Q: The target is the DUF7716 domain-containing protein from Gottfriedia acidiceleris: MKNLVELRDLLINTSDFQWNDSLFLPNGEKWDLNSSCYLFDIDELDDNEEIPNFAVENNYCYVLNVADIQDIVVNVKQQRAECSES

The starting binder is this nanobody: QVQLQESGGGLVQPGGSLRLSCAASGRISRFYSMGWFRQAPGKGREFVASIALINDSIDYTDSVKGRFTISRDNAKNTMYLQMNNLKPEDTATYYCARGVSNFLRRDSSEYDHWGQGTQVTVSS

Folding the sequences together gives this model.
């Protein structure tokens, strides 16, 4: 089960993860390779839910879909991934 | 699971207008994007427009800028394409699609759910 993984593992072993999952990271923190990633298929949410309960309860924010992360890792030289906040 | 259905196509004179609708069978998460593509006979699918649902950012192919407007109504789970000043080269089957990314993508391979298409014919 890949509900919680380190960001390092997601980036190094990206092909082992479901492309149709979305990535959530702890809000209000600077992220690094040790950050706890929550992966969840948002198609499994009820129509009245925007993000999974784990993300609500633990203050995780949406970052990217895993499909985009896989594209970045395989096909594009990349800088660090960031959650843009204002 | 999500099913998309286009409607609103038809026959129209050059210079005319049509409004296409893309109805989804349920709510589409704001972490996806949606797009419009078209396919003329004997050609591949061509990107027309896309919208990122998280922030309503929009991308149009150059040939439709200023003439087509993409929009959506979240309460109705429906995306729209308003097509004004139609030209014969706009004749095609128009498809709506859900993108796997929350970024704006032009490649049809980046879309995982497709409607059945609606025919738009602009006759001289």
């Amino acid at each position: 089960m890949k509900n919680l993984v380190e960001l390092r593992d997601l980036l190094i072993n990206t092909s082992d993860f479901q492309w149709n999952d979305s990535l959530f990271l702890p809000n209000g923190e600077k992220w690094d390779l040790n950050s706890s990633c929550y992966l969840f298929d948002i198609d499994e949410l009820d129509d009245n839910e925007e993000i999974p309960n784990f993300a609500v309860e633990n203050n995780y924010c949406y970052v990217l879909n895993v499909a985009d992360i896989q594209d970045i890792v395989v096909n594009v030289k990349q800088q660090r991934a960031e959650c843009s906040e204002s | 699971q999500v099913q998309l259905q286009e409607s609103g196509g038809g026959l129209v004179q050059p210079g005319g207008s049509l409004r296409l609708s893309c109805a989804a069978s349920g709510r589409i998460s704001r972490f996806y994007s949606m797009g419009w593509f078209r396919q003329a006979p004997g050609k591949g699918r061509e990107f027309v427009a896309s919208i990122a649902l998280i922030n309503d950012s929009i991308d149009y192919t150059d040939s439709v800028k200023g003439r087509f407007t993409i929009s959506r109504d979240n309460a109705k789970n429906t995306m729209y394409l308003q097509m004004n000043n139609l030209k014969p080269e706009d004749t095609a089957t128009y498809y709506c699609a859900r993108g796997v990314s929350n970024f704006l993508r032009r490649d049809s391979s980046e879309y995982d759910h497709w409607g059945q298409g609606t025919q738009v014919t602009v006759s001289s």

A: All structures and changes in binding described here are predictions rather than measurements.

Q: With residues numbered sequentially along each chain, what happens when the binder's Ile58 changes to Leu?

A: Predicted binding stays about the same. Neither side chain makes a steady contact with the target from this CDR2 position, which probably explains the indifference. The starting nanobody remains the template, meaning the best design so far, on which each new mutation is made.

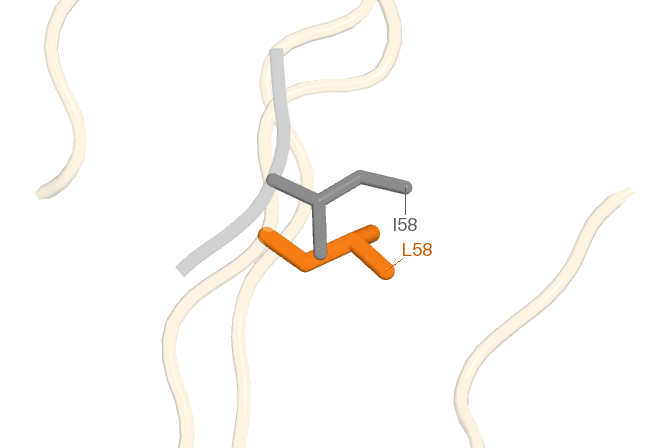
Ile58 to Leu, with the old side chain gray and the new one orange; target residues, blue in close-ups, are too distant to appear here. Throughout, dashed lines are the polar contacts of just the one model drawn; some don't hold up in repeat predictions, and the text doesn't count them.

Q: What about Ser101 to Thr, in CDR3?

A: That variant is predicted to bind more weakly. Ser101 hydrogen-bonds to the target's Asp68, whereas with Thr the nanobody cannot be placed reliably. Thr keeps a hydroxyl but adds a methyl group, so the extra bulk may be the problem. The template keeps Ser.

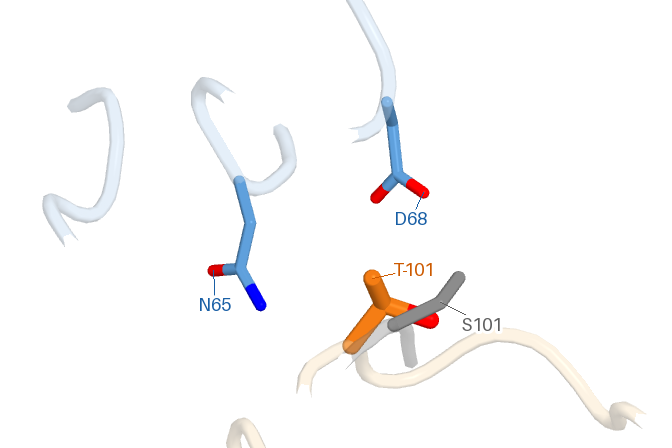
Ser101 to Thr, beside the target's Asn65 and Asp68.

Q: And Phe31 to Leu, in CDR1?

A: The calculation disfavors it. Phe31 rests against the target's Ile42, Ile51 and Tyr62, and its backbone hydrogen-bonds to Asn65. The Leu variant yields no trustworthy model of the complex, but a smaller, nonaromatic side chain plausibly covers this hydrophobic patch less well. Phe stays.

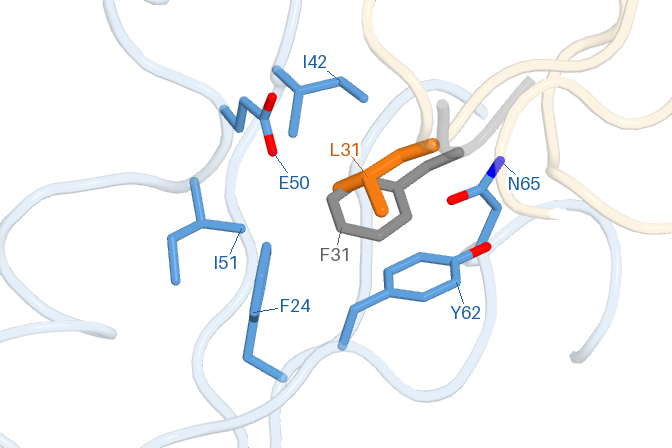
Phe31 to Leu, among target residues including Ile42, Ile51, Tyr62 and Asn65.

Q: How does Asn102 to Thr, in CDR3, fare?

A: It is predicted to bind more tightly, and it becomes the template. Asn102 lies against the target's Tyr62 and hydrogen-bonds to it, while Thr102 instead uses its backbone to bond with the target's Asp68. The branched side chain may encourage a loop shape that suits that bond.

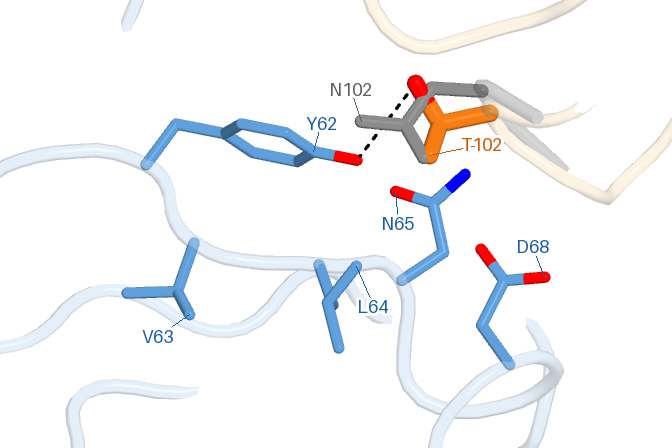
Asn102 to Thr, with the target's Tyr62, Leu64, Asn65 and Asp68.

Q: What does Asp112 to Asn do, also in CDR3?

A: The predicted effect is positive, so Asn112 joins Thr102 in the template. Both side chains sit against the target's Trp19, so the contact itself does not explain the gain. Asn has nearly the shape of Asp without its negative charge, and may ease repulsion from this acidic target surface.

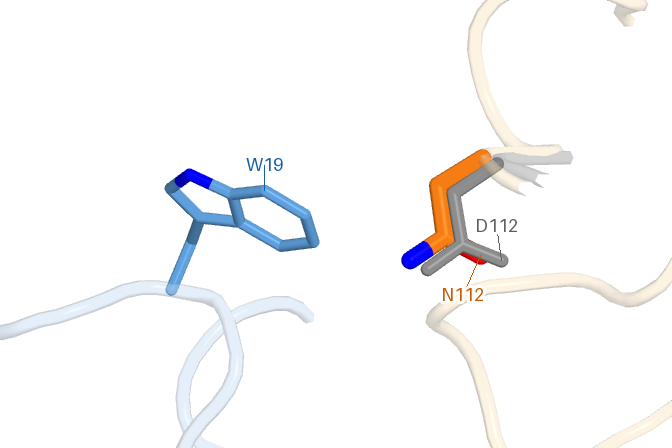
Asp112 to Asn, next to the target's Trp19.

Q: The next trial changes Ser29 to Tyr, in CDR1. What follows?

A: The variant is predicted to bind far more weakly and is set aside. Ser29 touches the target's Ile42. Tyr keeps that contact, reaches Leu45 and hydrogen-bonds to the backbone of Asp46, while the binder's Arg27 gains a salt bridge to the target's Glu50. These additions do not explain the loss, and they show that more contacts need not mean a better design.

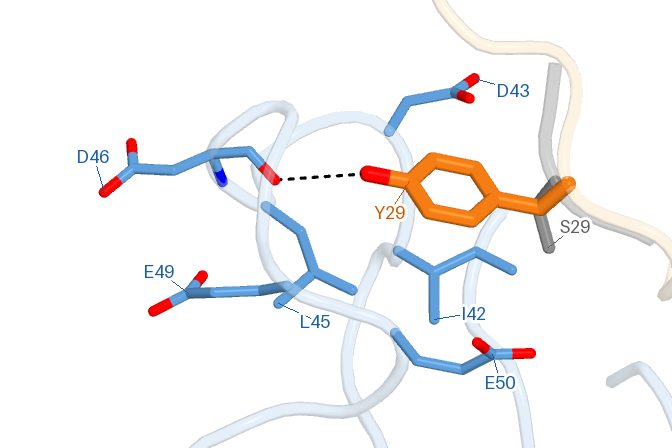
Ser29 to Tyr, near the target's Ile42, Leu45, Asp46 and Glu50.

Q: What about Arg98 to Lys, in CDR3?

A: Its predicted effect is negative, so Arg stays. Both residues form a salt bridge with the target's Asp43. Lys also presses against that residue, and the backbone of the binder's Arg27 gains a hydrogen bond to the target's Asp47. The contacts offer no clear cause, though Arg's broad guanidinium group may pair better with the carboxylate.

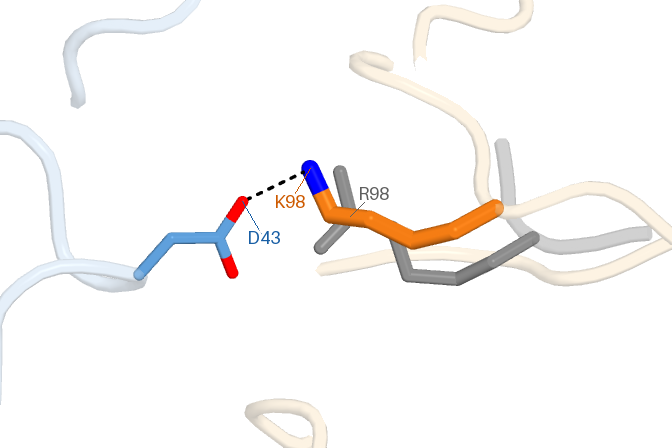
Arg98 to Lys, facing the target's Asp43.

Q: And Ser29 to Asp?

A: This is strongly disfavored by the calculation and is dropped. Where Ser29 leans on the target's Ile42, the Asp variant has no dependable placement. A negative charge near the target's Glu50 could be unwelcome, but neutral Tyr also does badly, so charge cannot be the whole explanation at this position.

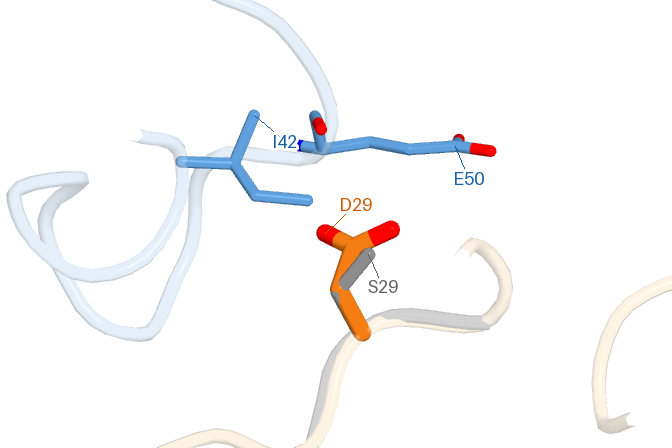
Ser29 to Asp, with the target's Ile42 and Glu50.

Q: How does Ser101 to Tyr turn out?

A: The predicted effect is strongly negative, leaving the template unchanged. The model is too uncertain to say what replaces Ser's hydrogen bond to the target's Asp68. Together with the Thr result, this suggests that the site prefers a very small side chain.

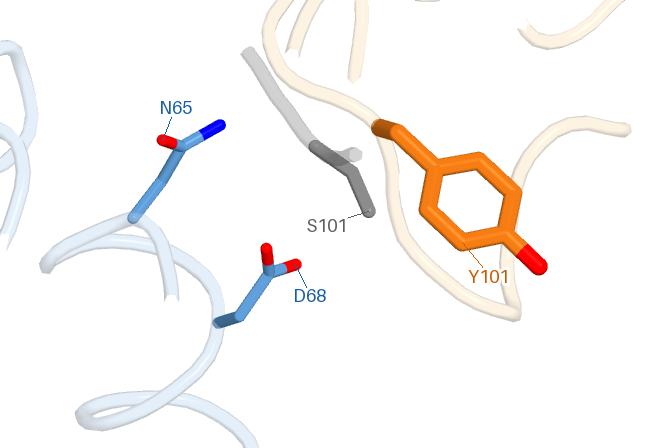
Ser101 to Tyr, overlaid on the earlier design's pose beside the target's Asn65 and Asp68.

Q: What happens with Arg30 to Gly, in CDR1?

A: The nanobody is predicted to bind much more weakly, so Arg30 is retained. It forms a salt bridge with the target's Glu50, which Gly has no side chain to make, and no reliable complex emerges for the variant. Losing the charge is a likely cause, and a more flexible loop may contribute.

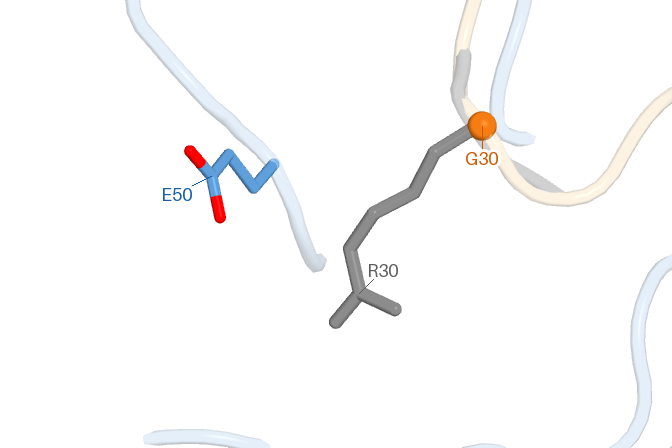
Arg30 to Gly, opposite the target's Glu50.

Q: And Tyr32 to Arg, in the same loop?

A: This variant is predicted to bind far more tightly. In the template, Tyr32 lies against the target's Ile42 and Asp43. Arg keeps the Ile42 contact, forms salt bridges with Asp41 and Asp43, and hydrogen-bonds to the backbone of the target's Asn20. It seems well matched to this spot, with a hydrocarbon stem for packing and a positive tip for the two carboxylates. The template now carries Arg32, Thr102 and Asn112.

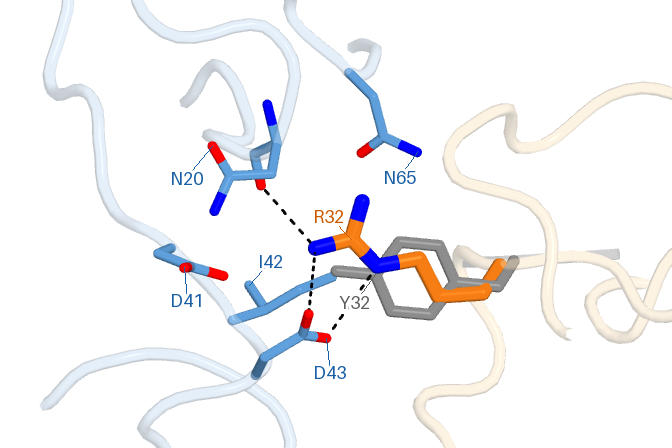
Tyr32 to Arg, among the target's Asn20, Asp41, Ile42 and Asp43.

Q: What does Arg30 to Lys do?

A: The predicted effect is roughly neutral, and the template keeps Arg. Lys preserves the salt bridge to the target's Glu50. Set beside the Gly trial, this suggests that position 30 needs a long, positive side chain, and that either of the two will serve.

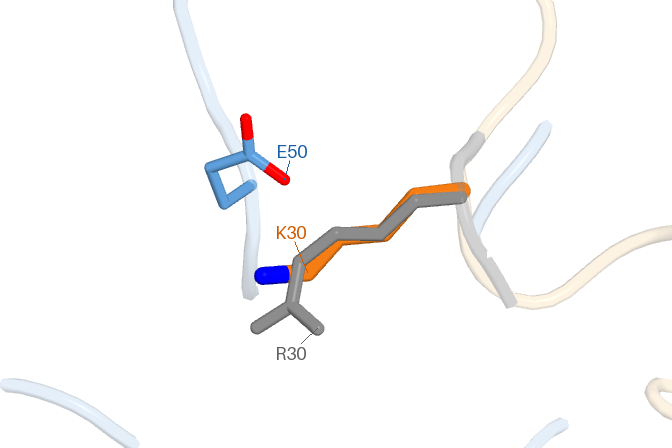
Arg30 to Lys, with the target's Glu50.

Q: What about Ser101 to Gln?

A: The calculation strongly disfavors it, so Ser stays. Gln can form hydrogen bonds, but the variant's position on the target is unresolved. Its longer side chain may be unable to reproduce the close approach of Ser's hydroxyl to the target's Asp68.

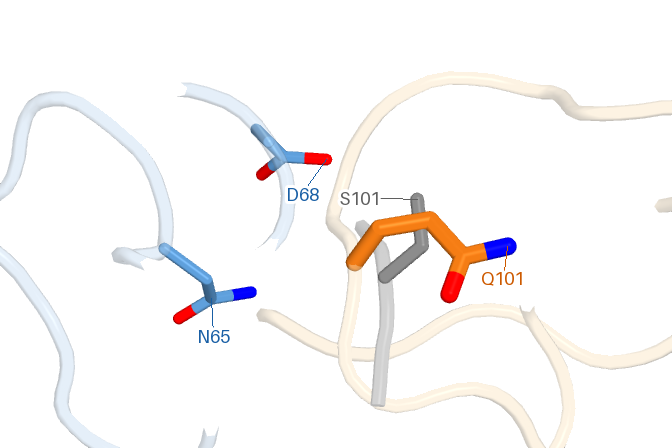
Ser101 to Gln, near the target's Asn65 and Asp68.

Q: And Ser101 to His?

A: It is predicted to bind far more weakly and is not kept. His gives up Ser's hydrogen bond to the target's Asp68, touches Ala67, Asp68 and Asp71, and hydrogen-bonds to Asp71 and the backbone of Ala67. The binder's Thr102 also gains hydrogen bonds to the target's Tyr62, Asn65 and Asp68. Apparently these do not make up for the fit of the small serine.

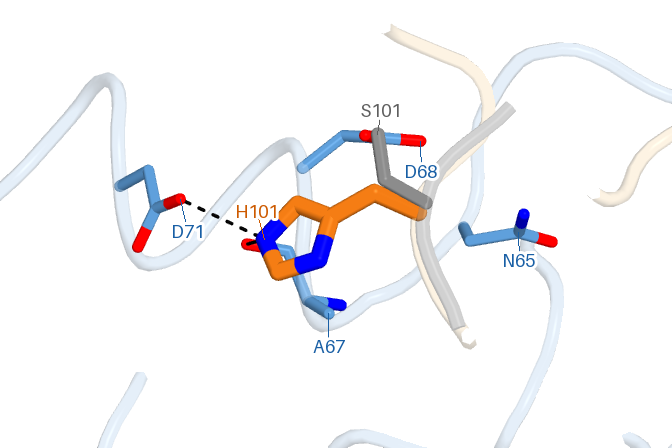
Ser101 to His, with the target's Asn65, Ala67, Asp68 and Asp71.

Q: How does Ser29 to Thr fare?

A: The predicted effect is strongly negative, and the template is unchanged. Both residues touch the target's Ile42, so the contacts leave the loss unexplained. Tyr, Asp and Thr are all larger than Ser, which hints at limited room or a loop shape that depends on it.

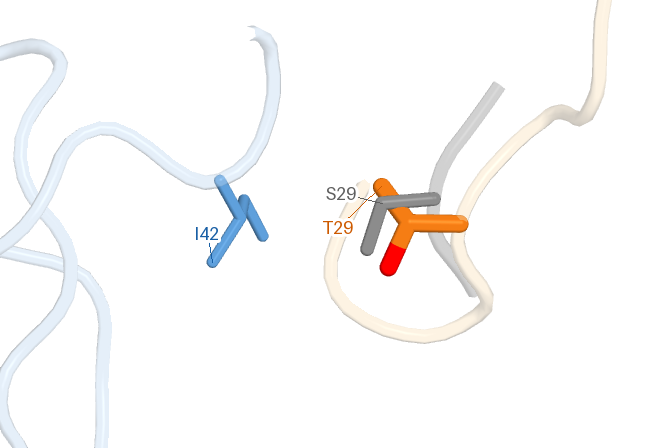
Ser29 to Thr, beside the target's Ile42.

Q: What does Ser101 to Tyr do now that the template has Arg32?

A: It is again strongly disfavored by the calculation, and Ser remains. This time Tyr can be placed, lying against the target's Ala67, Asp68 and Asp71 without Ser's hydrogen bond. The binder's Ile54 and Thr102 gain contacts with the target's Tyr62, but its Arg105 loses a salt bridge to Asp68 and its Asn112 leaves the target's Trp19. The bulky ring seems to shift the wider interface.

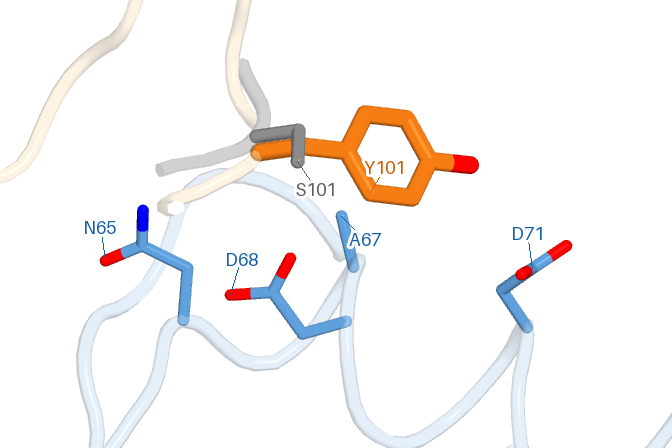
Ser101 to Tyr, alongside the target's Asn65, Ala67, Asp68 and Asp71.

Q: Which design is best overall?

A: The one combining Tyr32 to Arg, Asn102 to Thr and Asp112 to Asn. It is predicted to bind far more tightly than the starting nanobody, and its interface is modelled with confidence. Its sequence is: QVQLQESGGGLVQPGGSLRLSCAASGRISRFRSMGWFRQAPGKGREFVASIALINDSIDYTDSVKGRFTISRDNAKNTMYLQMNNLKPEDTATYYCARGVSTFLRRDSSEYNHWGQGTQVTVSS

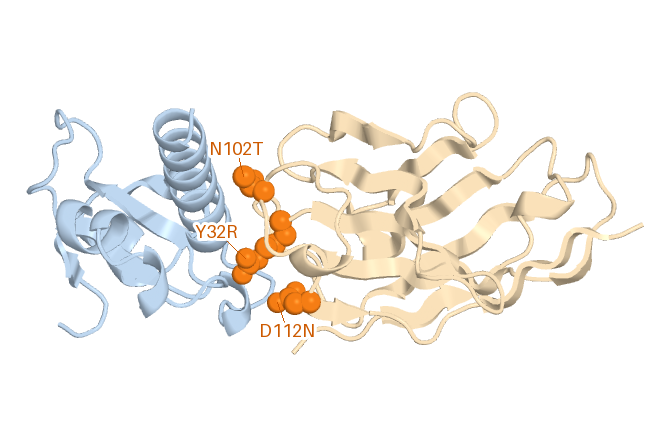
The whole final complex, with the target pale blue, the binder pale orange and side chains that differ from the start as orange spheres.

Q: What does this target want from a binder?

A: The predictions favor positive side chains facing its acidic residues. The binder's Arg32 pairs with the target's Asp41 and Asp43, Arg98 with Asp43, Arg30 with Glu50, and Arg105 with Asp68 and Asp71. Lys serves about as well at position 30, but not at 98. Neutral Asn is preferred to Asp at 112.

They also favor hydrophobic packing among those charges, with the binder's aromatic Phe31 on the target's Ile42 and Tyr62. Val100 meets the target's Trp19 and Ala67, and Phe103 its Leu64, although these two binder positions, like Arg105, are untested. At the target's Asp68, the favored partners are the small hydroxyl of Ser101 and the backbone of Thr102.

The calculation argues against enlarging the binder's Ser29 or Ser101, even when that adds contacts, and against trading Phe31 for Leu or removing the positive side chain at position 30.